Antibody variants against LYR motif-containing protein 4

The target was LYR motif-containing protein 4 isoform X3: MAASSRAQVLSLYRALLRESKKFSSYNYRTYAIRRIRDVFRENKNASDPKMVQALLDQAKDSLAIIQRQFTFD

The starting binder was an antibody Fv: VH: QVQLVQSGAEVKKPGASVKVSCKASGYTFTDLEMHWVRQAPGQGLEWMGRINPKKNATKYAPRLQDRVTMTRDTSTSTVYMELSSLRSEDTAVYYCARLNLDEMNYWGQGTTVTVSS VL: DVVMTQSPLSLPVTLGQPASISCKSSQSLLFLFGIHSLNWFQQRPGQSPRRLIYEASKRDSGVPDRFSGSGSGTDFTLKISRVEAEDVGVYYCMQELYNPGTFGQGTRLEIK

The site comprised target residues F23 to S25 in a loop, helical residues from Y26 to F40 and from Q58 to Q69, and also L16 and D73. Binder residues carry the prefix VH or VL and are numbered sequentially along each chain; unprefixed residues belong to the target. All structures and effects came from a predictive model, and binding was never measured. Each mutant was compared with the template, the best design up to that point.

1. VH E33D left predicted binding essentially unchanged. In CDR-H1, glutamate had rested against Y26 and N27, whereas the shorter aspartate kept N27 and hydrogen-bonded to S25. Either acid seemed to suit this polar edge, and the template kept glutamate.

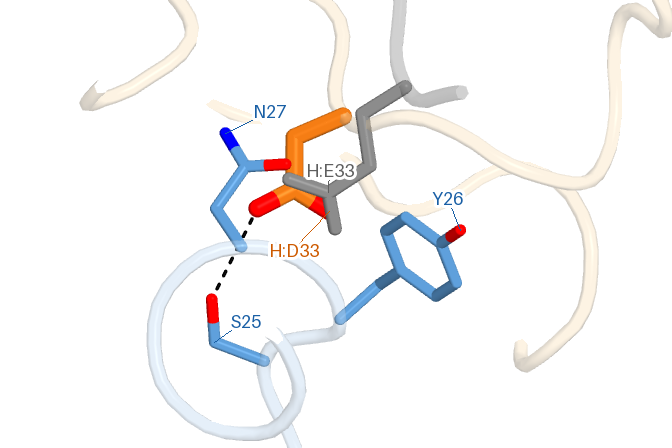
VH E33D is shown with the old side chain in gray, the new one in orange, and target residues S25, Y26 and N27 in blue. Only one of the repeated predictions is pictured each time, with dashes for its possible hydrogen bonds; the text goes by what most predictions agree on, which may be fewer bonds.

2. VL L32F was expected to hurt. This CDR-L1 leucine had sat among A32, I36, S62 and I66, bridging two helical stretches. The mutant could not be placed reliably, so crowding by the ring was only a possible explanation.

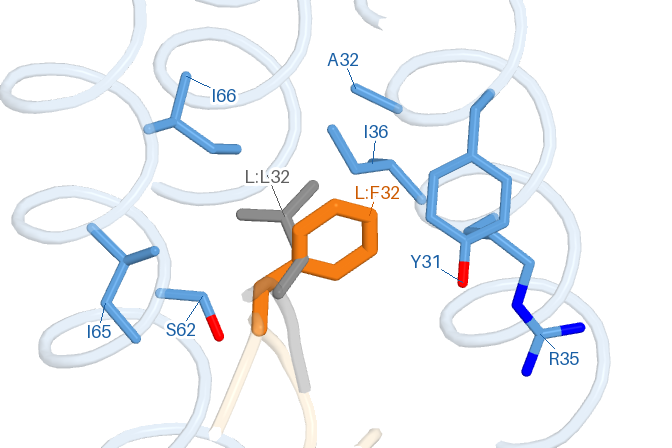
VL L32F is shown with A32, I36, S62 and I66.

3. The mutant combining VH L99Y, VH D102T and VL L32Y ranked worse. Its binding geometry was uncertain. Threonine lacked the charge for the CDR-H3 salt bridge between VH D102 and R34, and VL 32 again carried a ring, but no single replacement could be blamed.

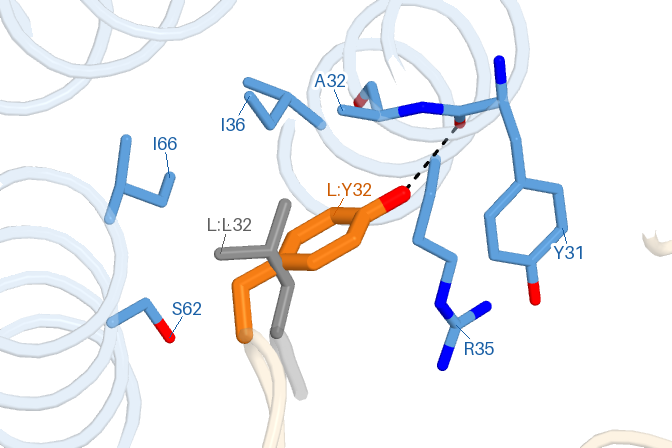
VL L32Y appears beside A32, R35, I36 and S62.

4. With VH L101P, predicted affinity rose, and this mutant became the template. Proline touched N27, Y28 and Y31, just as leucine had. Elsewhere, VH E33 gained hydrogen bonds with N27, and VH R50 bonded to S24. Proline restricts backbone motion and may have held CDR-H3 in a shape that seated neighboring loops better.

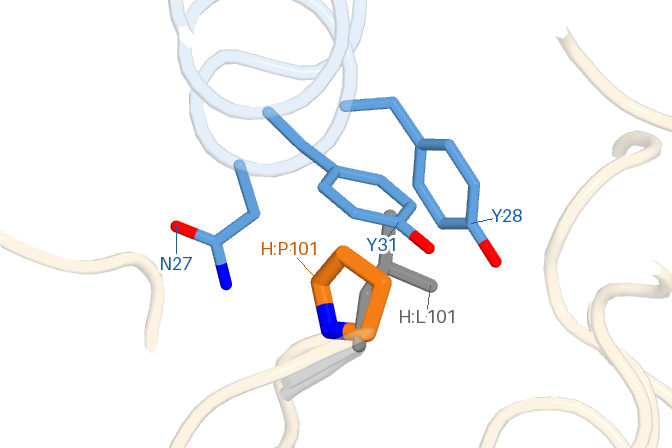
VH L101P is drawn with N27, Y28 and Y31.

5. VH E33F reduced predicted binding. Glutamate had hydrogen-bonded to S25 and the backbone of Y26 and N27; phenylalanine merely lay against S25. VH R50 also lost its hold. New contacts nearby, including a bond from VH N52 to S24, apparently could not replace the polar network.

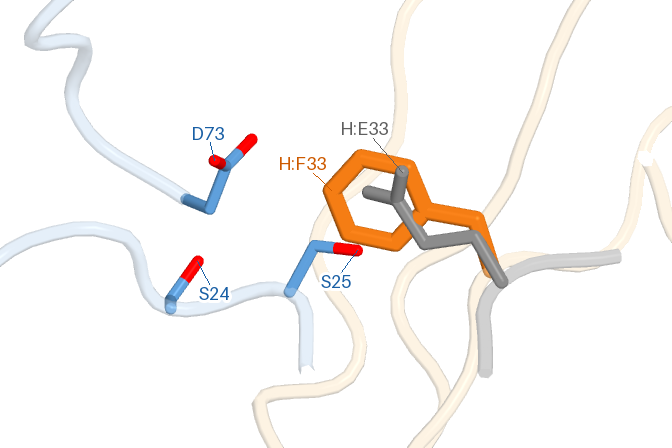
VH E33F is shown near S24, S25 and D73, with the old binder overlaid on the new pose.

6. Together, VH L32M, VH E33W and VL N99Y were expected to give a weaker binder. Tryptophan contacted S25 without the glutamate's hydrogen bonds, echoing phenylalanine. In CDR-L3, tyrosine gave up the asparagine's bond to D73, while VH 32 stayed peripheral. Either polar loss could have mattered.

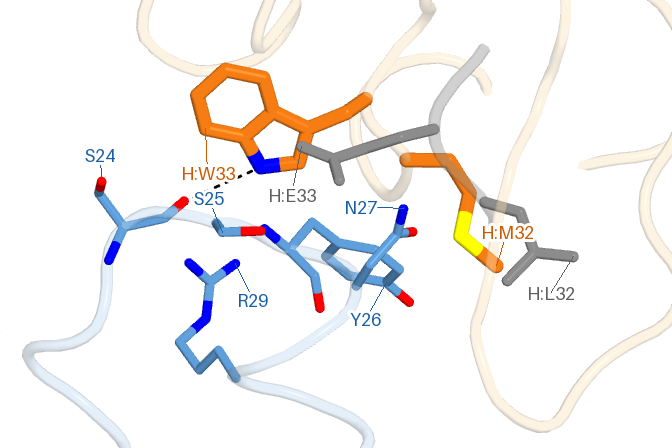
VH E33W and VH L32M appear with S25, Y26 and N27.

7. VH N52D, VL L97Y and VL Y98F jointly ranked about level with the template and were not retained. The new tyrosine kept Y28 and Q69, reached F23 and made a backbone hydrogen bond to Q69. Contacts at the other two positions held steady, so the extra interactions brought no evident net benefit.

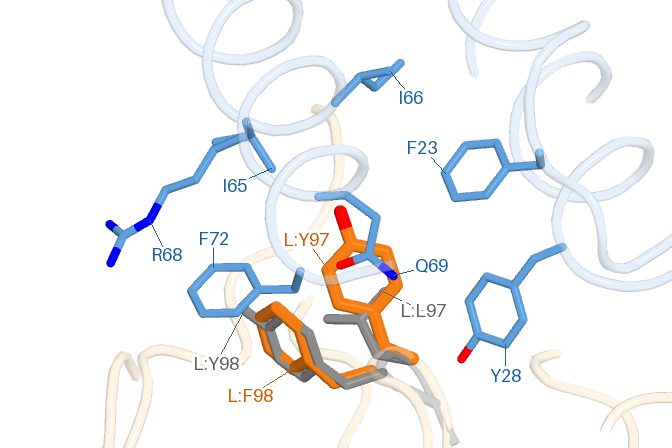
VL L97Y and VL Y98F are shown with F23, Y28, Q69 and F72.

8. Predicted binding was effectively unchanged by VL E96Q, and the template stood. Both side chains leaned on Y28 from CDR-L3, suggesting that this contact did not need a negative charge.

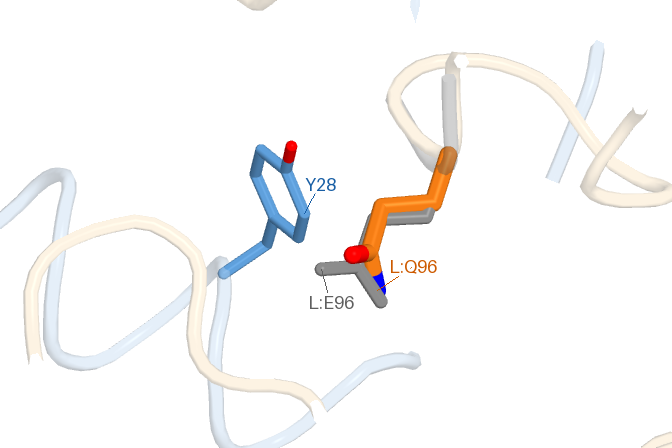
VL E96Q is drawn beside Y28.

9. Predicted affinity fell sharply with VH R50L, VL L32F and VL F33R. No dependable arrangement emerged for the complex. VL F33 had occupied a largely nonpolar pocket formed by L16, I36, V39, Q58, A59 and S62, probably a poor home for charged arginine. However, the mutant also removed the side chain bonding to S24 and repeated the unfavorable VL L32F.

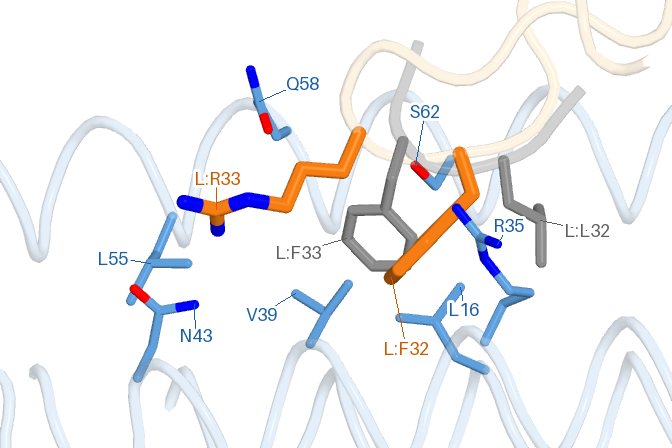
VL F33R and VL L32F appear with L16, R35, V39, Q58 and S62.

10. VL F31G ranked worse. The CDR-L1 ring had nestled among F23, Y28, Y31 and A32, whereas glycine only grazed I65. VH E103 gained a salt bridge to R34, but the lost aromatic packing apparently outweighed it.

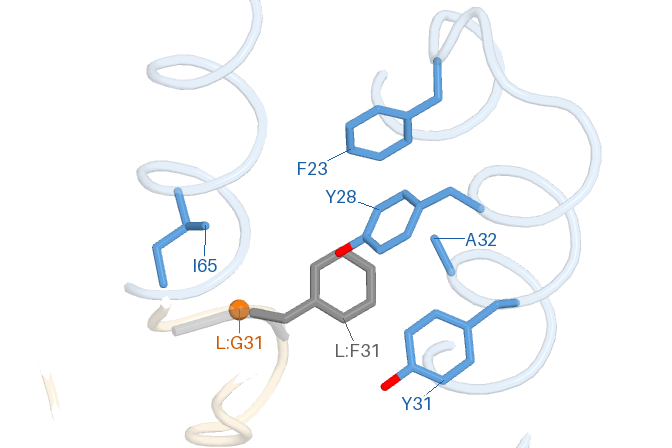
VL F31G is shown with F23, Y28, Y31, A32 and I65.

11. The mutant carrying VH L99N, VL F31M and VL E96H was expected to be a much weaker binder. Methionine kept the ring's other partners but lost F23, and histidine scarcely reached Y28. VH 99 retained its backbone bond to N27. Looser packing in this aromatic patch may have contributed, along with hydrogen bonds lost from VH E33 and VL N99.

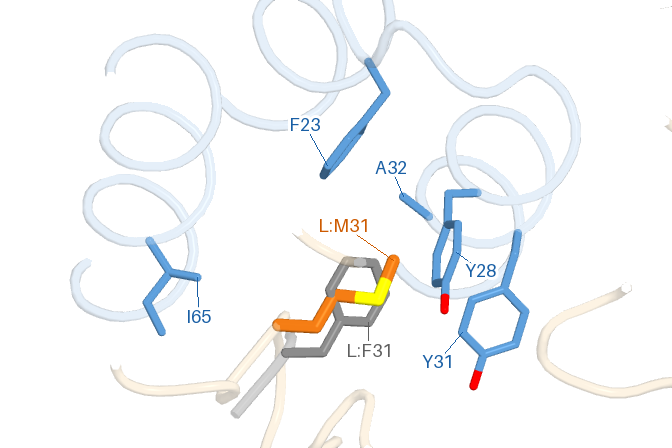
VL F31M is drawn with F23, Y28, Y31 and A32.

12. VL L32I improved predicted binding and was carried forward. Isoleucine preserved the contacts with A32, I36, S62 and I66 and added R35. VL I35 also settled against Y31, and VL Y98 bonded to R68. A side chain of equal size but different branching seemed to fit where rings had fared poorly.

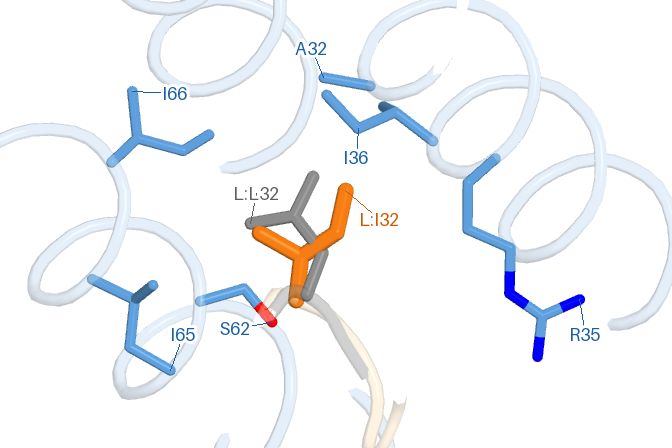
VL L32I appears among A32, R35, I36, S62 and I66.

13. Predicted binding was reduced by VH M104F, VL S37Y and VL E96Q. Tyrosine exchanged the serine's hydrogen bond to Y28 for packing, and VL Y98 lost R68 and Q69, although glutamine gained a backbone bond to Y28. VH 104 made no lasting target contact either way. Bulk at VL 37 was a plausible but unisolated cause.

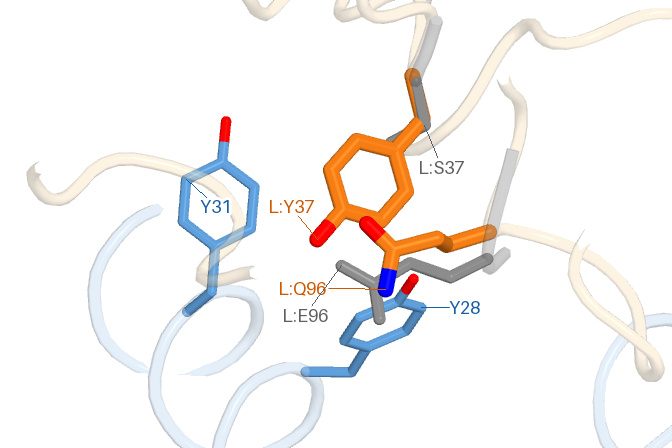
VL S37Y and VL E96Q are shown with Y28 and Y31.

14. VH L32F, VH N56G and VL E96Q together ranked better, and all entered the template. VH 32 still only brushed the target, VH 56 made no stable contact, and VL 96 remained against Y28. VH E33 gained a hydrogen bond to N27 as VH N100 lost its own. These contacts did not explain the gain.

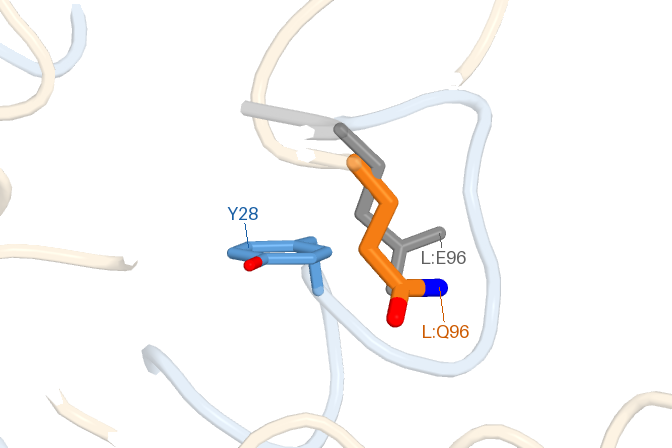
VL E96Q is shown next to Y28.

15. VL L30A, VL F33H and VL Q96Y were expected to hurt greatly in combination. Alanine nearly lost I65, histidine retained only V39 from the phenylalanine's pocket, and tyrosine met Y31 instead of Y28. Hydrogen bonds from VH to N27 also disappeared. Poorer hydrophobic burial by CDR-L1 probably contributed.

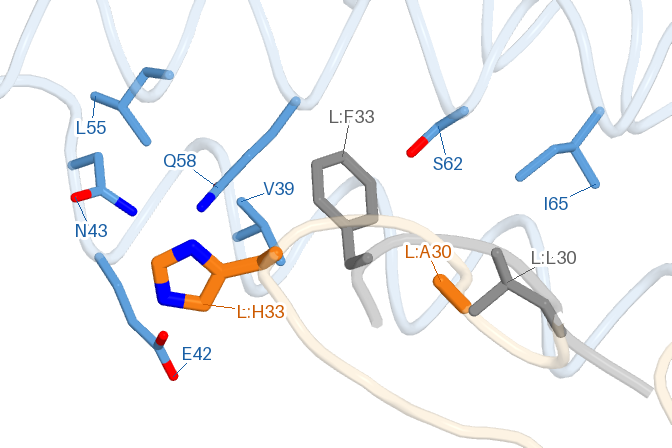
VL F33H and VL L30A appear with V39, Q58, S62 and I65.

16. With VH D31M, VL F31S and VL S37G, predicted affinity fell steeply. The new serine hydrogen-bonded to Y28 but surrendered the ring's broad packing, and glycine removed the bond from VL S37 to Y28. VH 31 remained marginal, which pointed toward the CDR-L1 replacements without separating them.

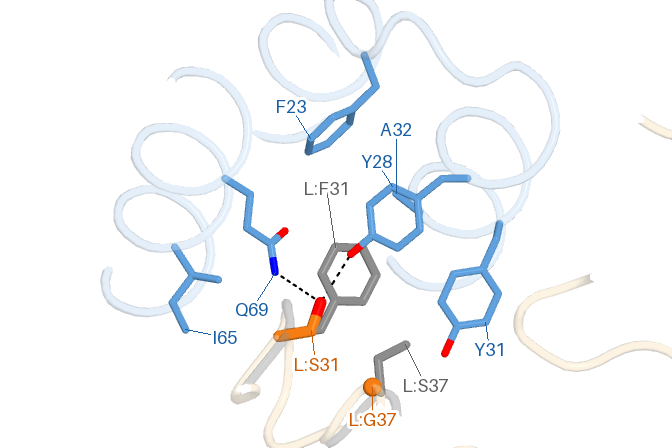
VL F31S and VL S37G are drawn with F23, Y28, Y31 and A32.

17. VH N100Q ranked about the same as the template and was not kept. The longer amide hydrogen-bonded to N27, which asparagine had only skimmed. The cost of ordering a more flexible side chain may have offset that bond.

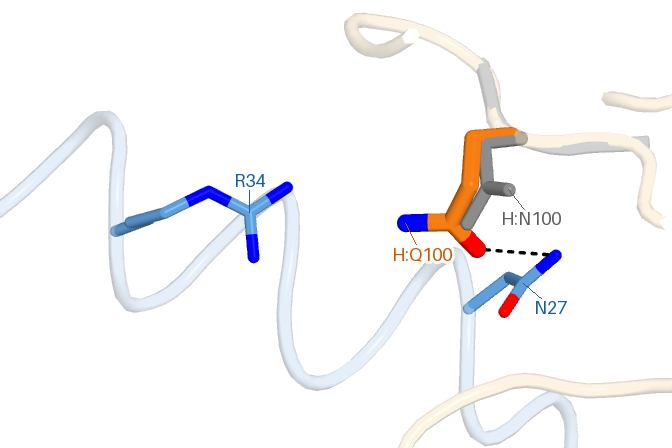
VH N100Q is shown with N27 and R34.

The best design overall was mutant 14: VH: QVQLVQSGAEVKKPGASVKVSCKASGYTFTDFEMHWVRQAPGQGLEWMGRINPKKGATKYAPRLQDRVTMTRDTSTSTVYMELSSLRSEDTAVYYCARLNPDEMNYWGQGTTVTVSS VL: DVVMTQSPLSLPVTLGQPASISCKSSQSLLFIFGIHSLNWFQQRPGQSPRRLIYEASKRDSGVPDRFSGSGSGTDFTLKISRVEAEDVGVYYCMQQLYNPGTFGQGTRLEIK

It carried VH L32F, VH N56G, VH L101P, VL L32I and VL E96Q, ranked far better than the start, and had a confidently predicted interface.

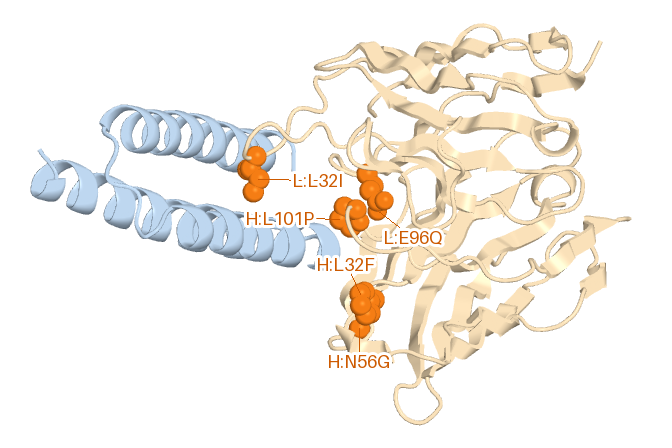
The final complex is shown with the target in pale blue, the binder in pale orange, and side chains differing from the start as orange spheres.

Overall, the predictions favored a hydrophobic CDR-L1 laid across the target's helices: phenylalanine at VL 31 against F23, Y28 and Y31, isoleucine at VL 32 between I36 and I66, and phenylalanine at VL 33 in the pocket by L16 and V39. On the heavy chain, they favored proline at VH 101 and an acidic hydrogen-bond acceptor at VH 33 facing S25 to N27. The best design also held polar links from VH D102 and VH E103 to R34, VL S37 to Y28, VL E55 to Y31 and VL N99 to D73, though none was tested alone.

The predictions disfavored aromatic rings at VL 32 or VH 33 and loss of the ring at VL 31. On evidence from combined replacements only, they also argued against a polar or charged residue at VL 33, a ring at VL 96, and tyrosine or glycine at VL 37.